# Point mutations in a nanobody directed at a FeoA-like domain

The target was a FeoA-like domain-containing protein from Tissierellia, of a family associated with ferrous iron transport. Its binding site combined a set of β-strands with a neighbouring, largely hydrophobic helical surface.

Target sequence: MNLALVPLNEDFEIIKIKSIKDDAQKKLLNNMGFVEGALVSVVSESHGNLIVKIKGSRVAIGKDIAMRIMVNHI

Starting nanobody: QLQLVESGGGLVQAGGSLRLSCTASGRTYWMGWFRQGPGKEREFVALISRSGGITYYADSVKGRFTISRDNAKNTLYLQMNSLKSEDTAVYYCAASNVDAEQIIPLDYWGKGTRVTVSS

All structures and outcomes described here were predicted by computation, and none was measured experimentally. Residues are numbered sequentially along each chain, without an antibody numbering scheme.

In the starting model, the nanobody's third complementarity-determining region (CDR3) ran alongside a target strand. Its Gln102, Ile104 and Leu106 formed backbone hydrogen bonds with target Gly62, Ala60 and Arg58, respectively, while its Ile103 and Pro105 faced the helical surface. Framework residues Phe34, Phe44 and Trp109 together covered target Ser44, Ile51 and Arg58. Each variant was made from, and compared with, the best design up to that point, termed the incumbent.

## Gln102Arg

Predicted affinity fell sharply when Gln102 in CDR3 became arginine. Besides its backbone bond to target Gly62, the glutamine had rested against target Ile65. Arginine added length and positive charge, but the complex could not be modelled reliably enough to show how either was received. The starting design remained the incumbent.

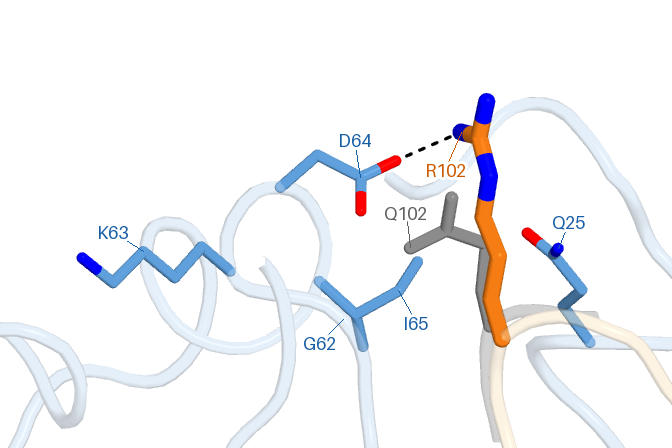
Gln102Arg near target Gly62, Asp64 and Ile65, with the old side chain in gray, the new one in orange and target residues in blue. These views use one predicted model apiece and draw its polar contacts as dashes; only those that persist from model to model count as bonds in the text.

## Ile103Asn

At the next CDR3 position, Ile103Asn was far inferior by the score. Isoleucine had nestled among target Gln25, Leu28, Leu29, Ile61 and Ile65, whereas the variant had no dependable binding arrangement. A polar amide was probably a poor match for surroundings made mostly of hydrocarbon.

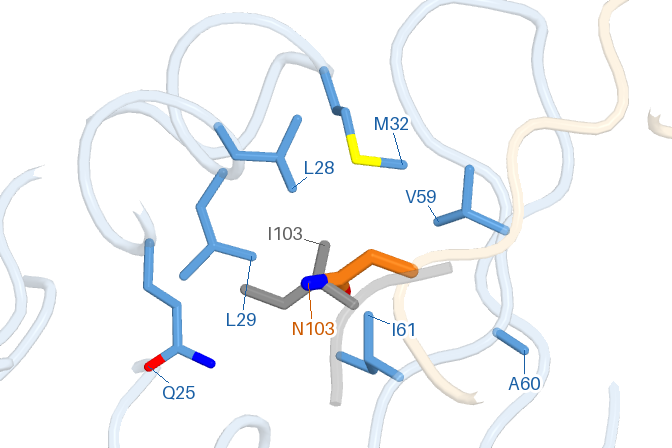
Ile103Asn with target Gln25, Leu28, Leu29 and Ile61.

## Leu47Met

With Leu47Met, at the edge of CDR2, computed binding went up. Leucine had only grazed target Ala60, while methionine settled against it. The unbranched, flexible side chain may have reached the small alanine more easily. This variant became the incumbent.

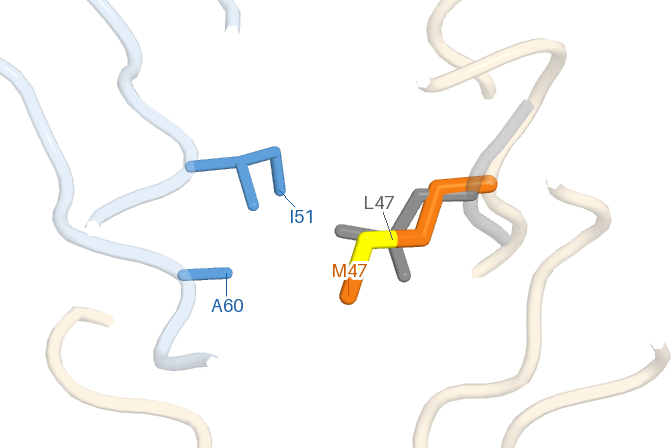
Leu47Met beside target Ile51 and Ala60.

## Pro105Ala

On the Met47 background, the CDR3 mutation Pro105Ala caused a large fall in predicted affinity. The incumbent's proline lay against target Met32, and the alanine variant could not be placed with confidence. Because proline also restricts the backbone, its removal may have cost both a nonpolar contact and control of the loop's shape.

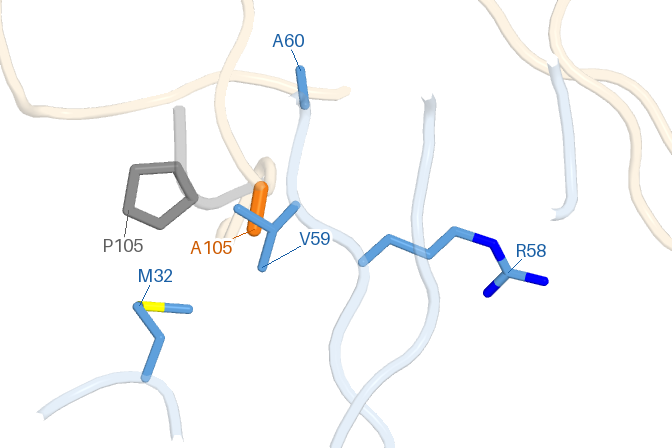
Pro105Ala laid onto the incumbent's pose, with target Met32, Arg58, Val59 and Ala60.

## Gln102Phe

Computed binding went down steeply with Gln102Phe. An aromatic ring replaced the amide beside target Ile65, and the resulting model was too uncertain to show whether the backbone bond to target Gly62 survived. A hydrophobic neighbour was apparently not enough to make phenylalanine suitable here.

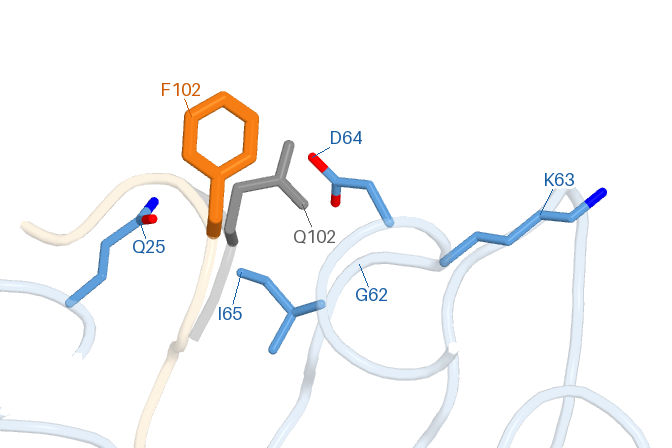
Gln102Phe with target Gln25, Gly62 and Ile65.

## Asp107Tyr

Asp107Tyr, late in CDR3, proved markedly inferior by the score. The aspartate had made no persistent contact with the target, and the variant gave no trustworthy complex, so contacts did not explain the loss. An indirect effect on loop conformation was one possibility.

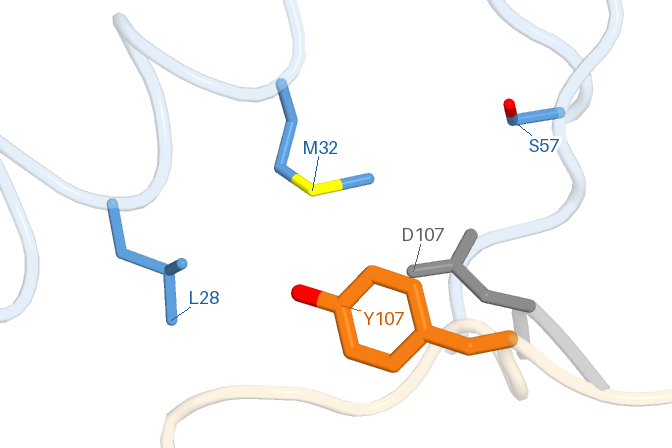
Asp107Tyr superimposed on the incumbent's pose, with target Leu28, Met32 and Ser57.

## Ala100Asn

Predicted affinity rose when Ala100 in CDR3 became asparagine. Alanine had lacked a stable partner, whereas asparagine lay against target Leu28, and nanobody Val98 gained a contact with the same leucine. The benefit plausibly came from fuller coverage of this helical residue. Asn100 was carried forward with Met47 in the new incumbent.

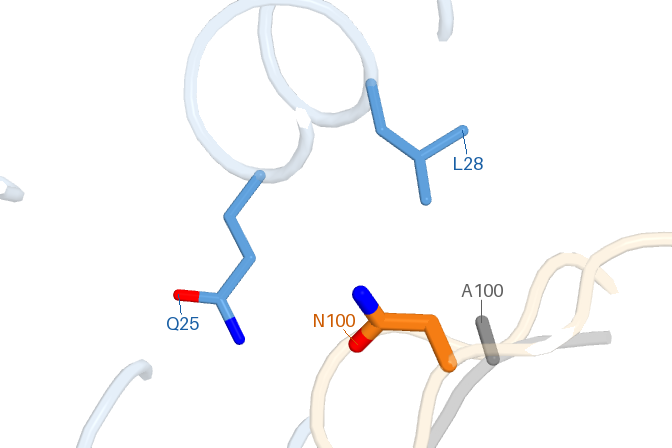
Ala100Asn beside target Gln25 and Leu28.

## Tyr56Phe

Tyr56Phe, on the far flank of CDR2, left computed binding essentially unchanged. Tyrosine had both touched target Asn49 and hydrogen-bonded to it. Phenylalanine, lacking the hydroxyl, kept only the packing, which suggested that the bond contributed little net benefit, as is common where water competes for polar groups. The incumbent retained Tyr56.

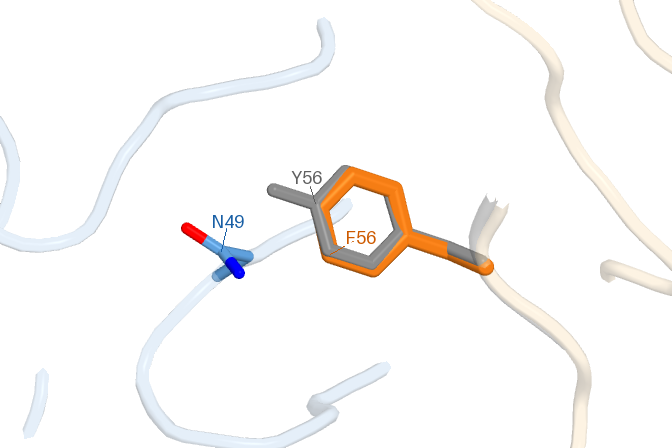
Tyr56Phe next to target Asn49.

## Ile103Tyr

Replacing Ile103 with tyrosine made predicted affinity fall substantially. No reliable interface emerged to replace isoleucine's contacts with target Leu28, Leu29, Ile61 and their neighbours. The long, flat side chain and its hydroxyl probably fitted badly in a space suited to a compact aliphatic group.

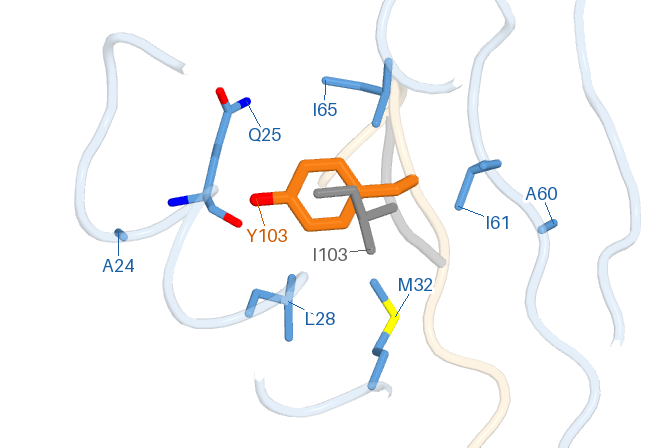
Ile103Tyr with target Gln25, Leu28, Ile61 and Ile65.

## Gln102Arg with Met47 and Asn100

In this background, Gln102Arg was again far inferior by the score, although its contacts could now be read. Arginine preserved the backbone bond to target Gly62 and formed a salt bridge with target Asp64. However, neither it nor nanobody Ile103 remained in contact with target Ile65. The charge pair seemingly did not compensate for the disturbed packing.

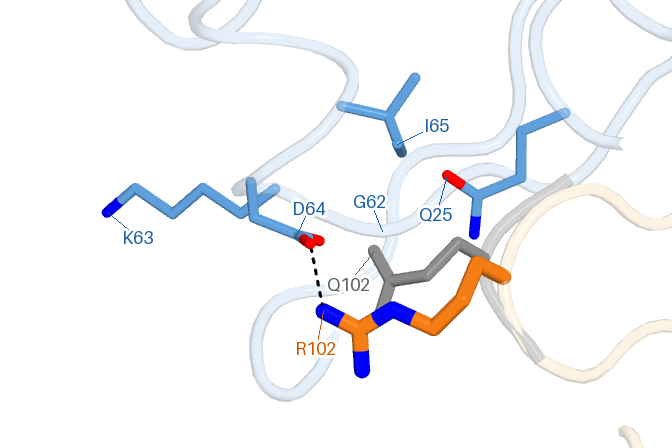
Gln102Arg with target Gly62, Lys63, Asp64 and Ile65.

## Ile103Phe

A large fall in predicted affinity followed Ile103Phe. The mutation kept the position nonpolar, yet no credible arrangement was obtained against the target patch around Leu28 and Ile61. The hydroxyl was therefore unlikely to have been tyrosine's only problem, and size and shape appeared to matter as well.

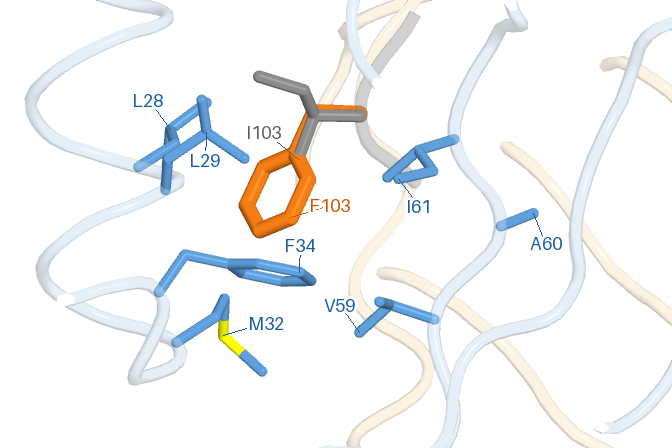
Ile103Phe with target Leu28, Leu29, Met32 and Ile61.

## Gln102Phe with Met47 and Asn100

Computed binding went down when Gln102Phe was applied to this incumbent. Phenylalanine maintained the backbone bond to target Gly62 but lost glutamine's contact with target Ile65. The rigid ring may have been unable to lie where the flexible glutamine had.

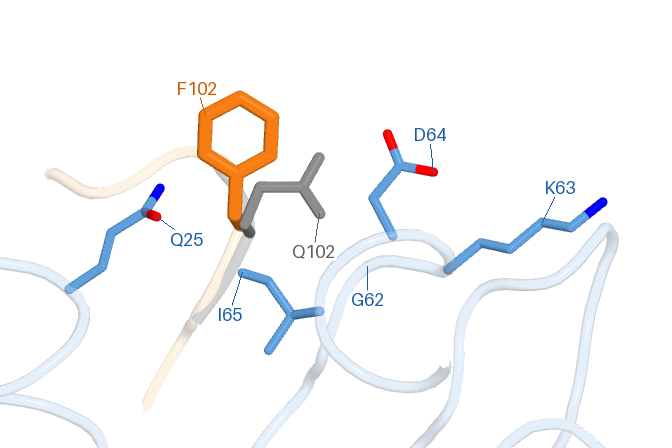
Gln102Phe near target Gly62, Asp64 and Ile65.

## Ile103Glu

The Ile103Glu variant was greatly inferior by the score. Its placement on the target was uncertain, but occupying isoleucine's site would have put a carboxylate among target Leu28, Leu29, Ile61 and Ile65. The cost of stripping water from a charged group in such surroundings was a likely reason.

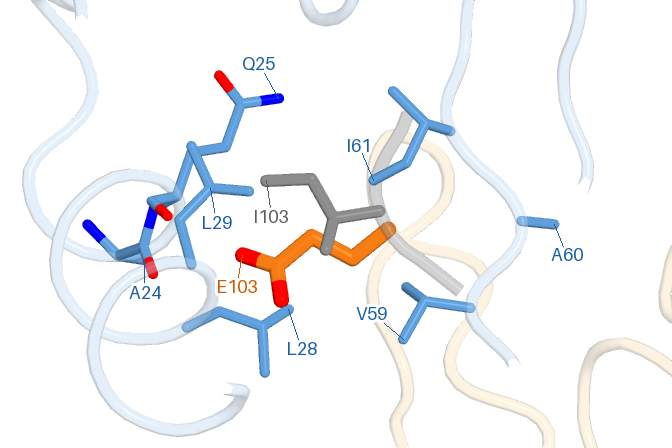
Ile103Glu overlaid on the incumbent's pose, with target Gln25, Leu28, Leu29 and Ile61.

## Gln102Lys

With lysine in place of Gln102, predicted affinity fell. Lysine kept the bond to target Gly62 and the contact with target Ile65, and it added both packing and a salt bridge with target Asp64. These contacts did not account for the decline. As with arginine, pairing with the aspartate brought no net gain.

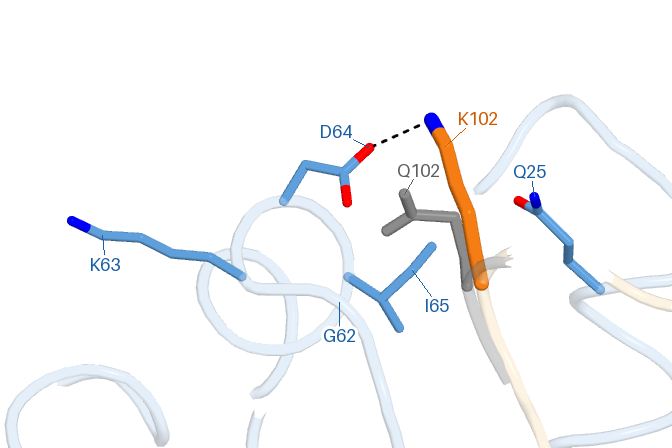
Gln102Lys with target Gly62, Asp64 and Ile65.

## Gln102Met

Gln102Met was inferior to the incumbent by the score. Methionine reproduced glutamine's interactions with target Gly62 and Ile65, leaving no evident structural cause. Taken with the other mutations here, the result suggested a preference for a side chain that was both uncharged and polar.

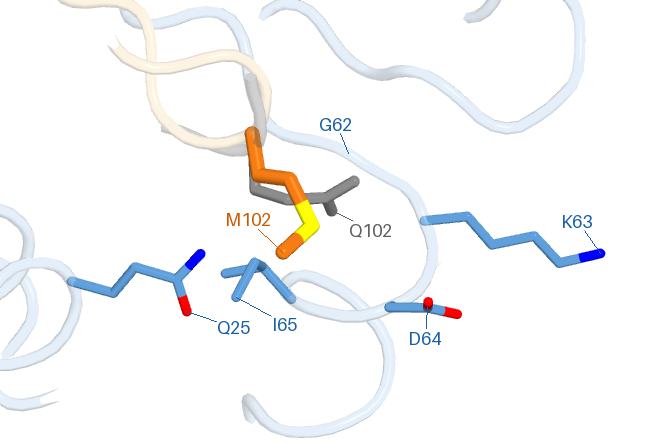
Gln102Met beside target Gln25, Gly62 and Ile65.

## Pro105Ile

Computed binding went down heavily on changing Pro105 to isoleucine. Although isoleucine offered ample nonpolar surface to replace proline's contact with target Met32, the variant yielded no convincing complex. Hydrophobicity alone appeared unable to substitute for the geometry of the ring.

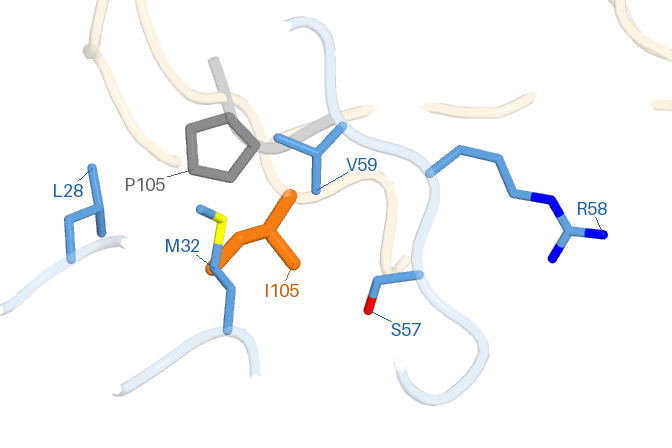
Pro105Ile with target Leu28, Met32, Arg58 and Val59.

## Pro105Gly

For Pro105Gly, predicted affinity fell by a wide margin. Glycine had no side chain to offer target Met32, and the binding mode was left unresolved. Like alanine and isoleucine, it freed the backbone between nanobody Ile104 and Leu106, perhaps making their hydrogen bonds to the target strand harder to maintain.

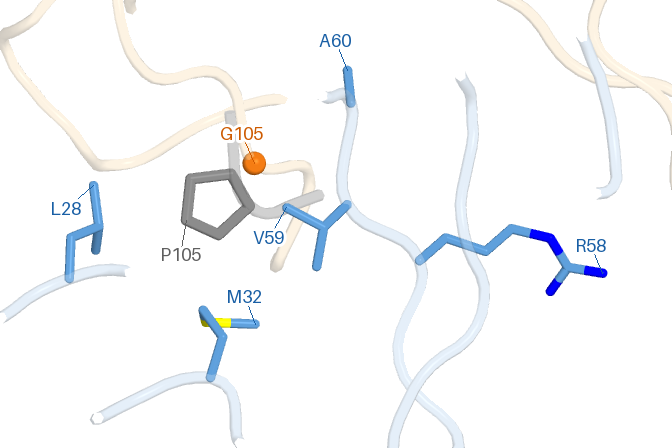
Pro105Gly laid onto the incumbent's pose, with target Leu28, Met32, Arg58 and Ala60.

## Tyr56Arg

Tyr56Arg, beside CDR2, was superior by the score. Arginine stayed against target Asn49 without tyrosine's hydrogen bond. Phenylalanine had done the same to no advantage, so direct contacts did not explain the gain, though charge or flexibility may have contributed. The variant became the incumbent.

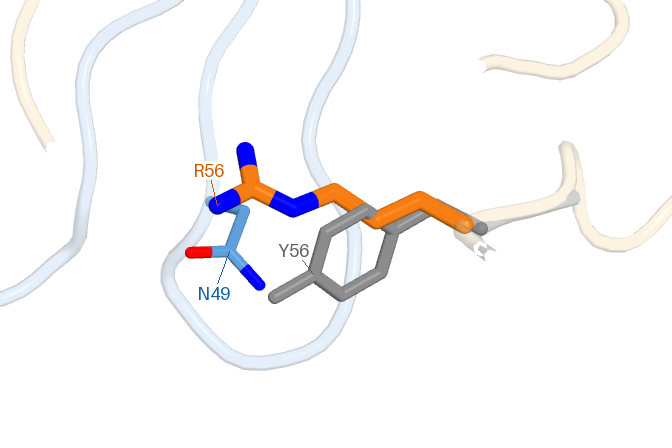
Tyr56Arg next to target Asn49.

## Leu47Met, Ala100Asn and Tyr56Arg together

The best design overall carried Leu47Met, Ala100Asn and Tyr56Arg, and its predicted affinity was far above that of the starting nanobody.

Final sequence: QLQLVESGGGLVQAGGSLRLSCTASGRTYWMGWFRQGPGKEREFVAMISRSGGITRYADSVKGRFTISRDNAKNTLYLQMNSLKSEDTAVYYCAASNVDNEQIIPLDYWGKGTRVTVSS

Its confidently modelled interface preserved the CDR3 backbone pairing and the aromatic framework contacts. Nanobody Glu41 also formed a salt bridge with target Lys53, and an initial like-charge approach between nanobody Arg42 and target Arg58 was no longer seen. Neither difference could be assigned to a particular mutation.

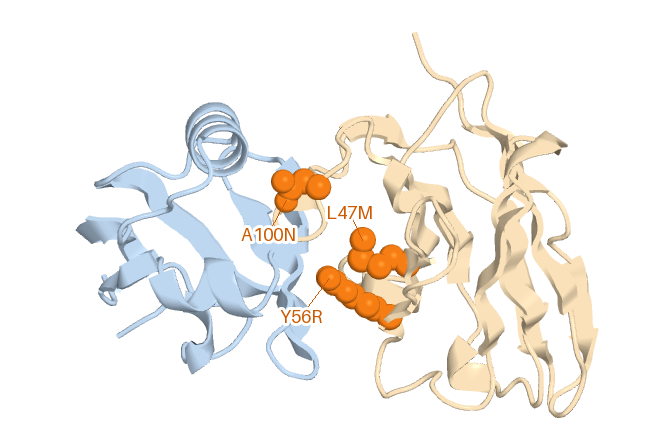
The whole final complex, with the target in pale blue, the nanobody in pale orange and the side chains that differ from the start as orange spheres.

## What the target asked of a binder

The predictions favoured a CDR3 whose backbone paired with target Arg58, Ala60 and Gly62, supported by framework aromatics over target Ser44, Ile51 and Arg58. Within the loop, they preferred a neutral, polar glutamine at 102, a compact aliphatic isoleucine at 103 for the hydrophobic patch, and proline at 105 against target Met32. Around this core, they favoured Met47 against target Ala60, Asn100 against target Leu28 and Arg56 beside target Asn49, where a hydrogen bond appeared dispensable.

They argued against polar, charged or aromatic side chains at nanobody position 103, against replacing Pro105, and against tyrosine in place of Asp107. At position 102 they disfavoured both hydrophobic and basic replacements, even those that formed a salt bridge with target Asp64.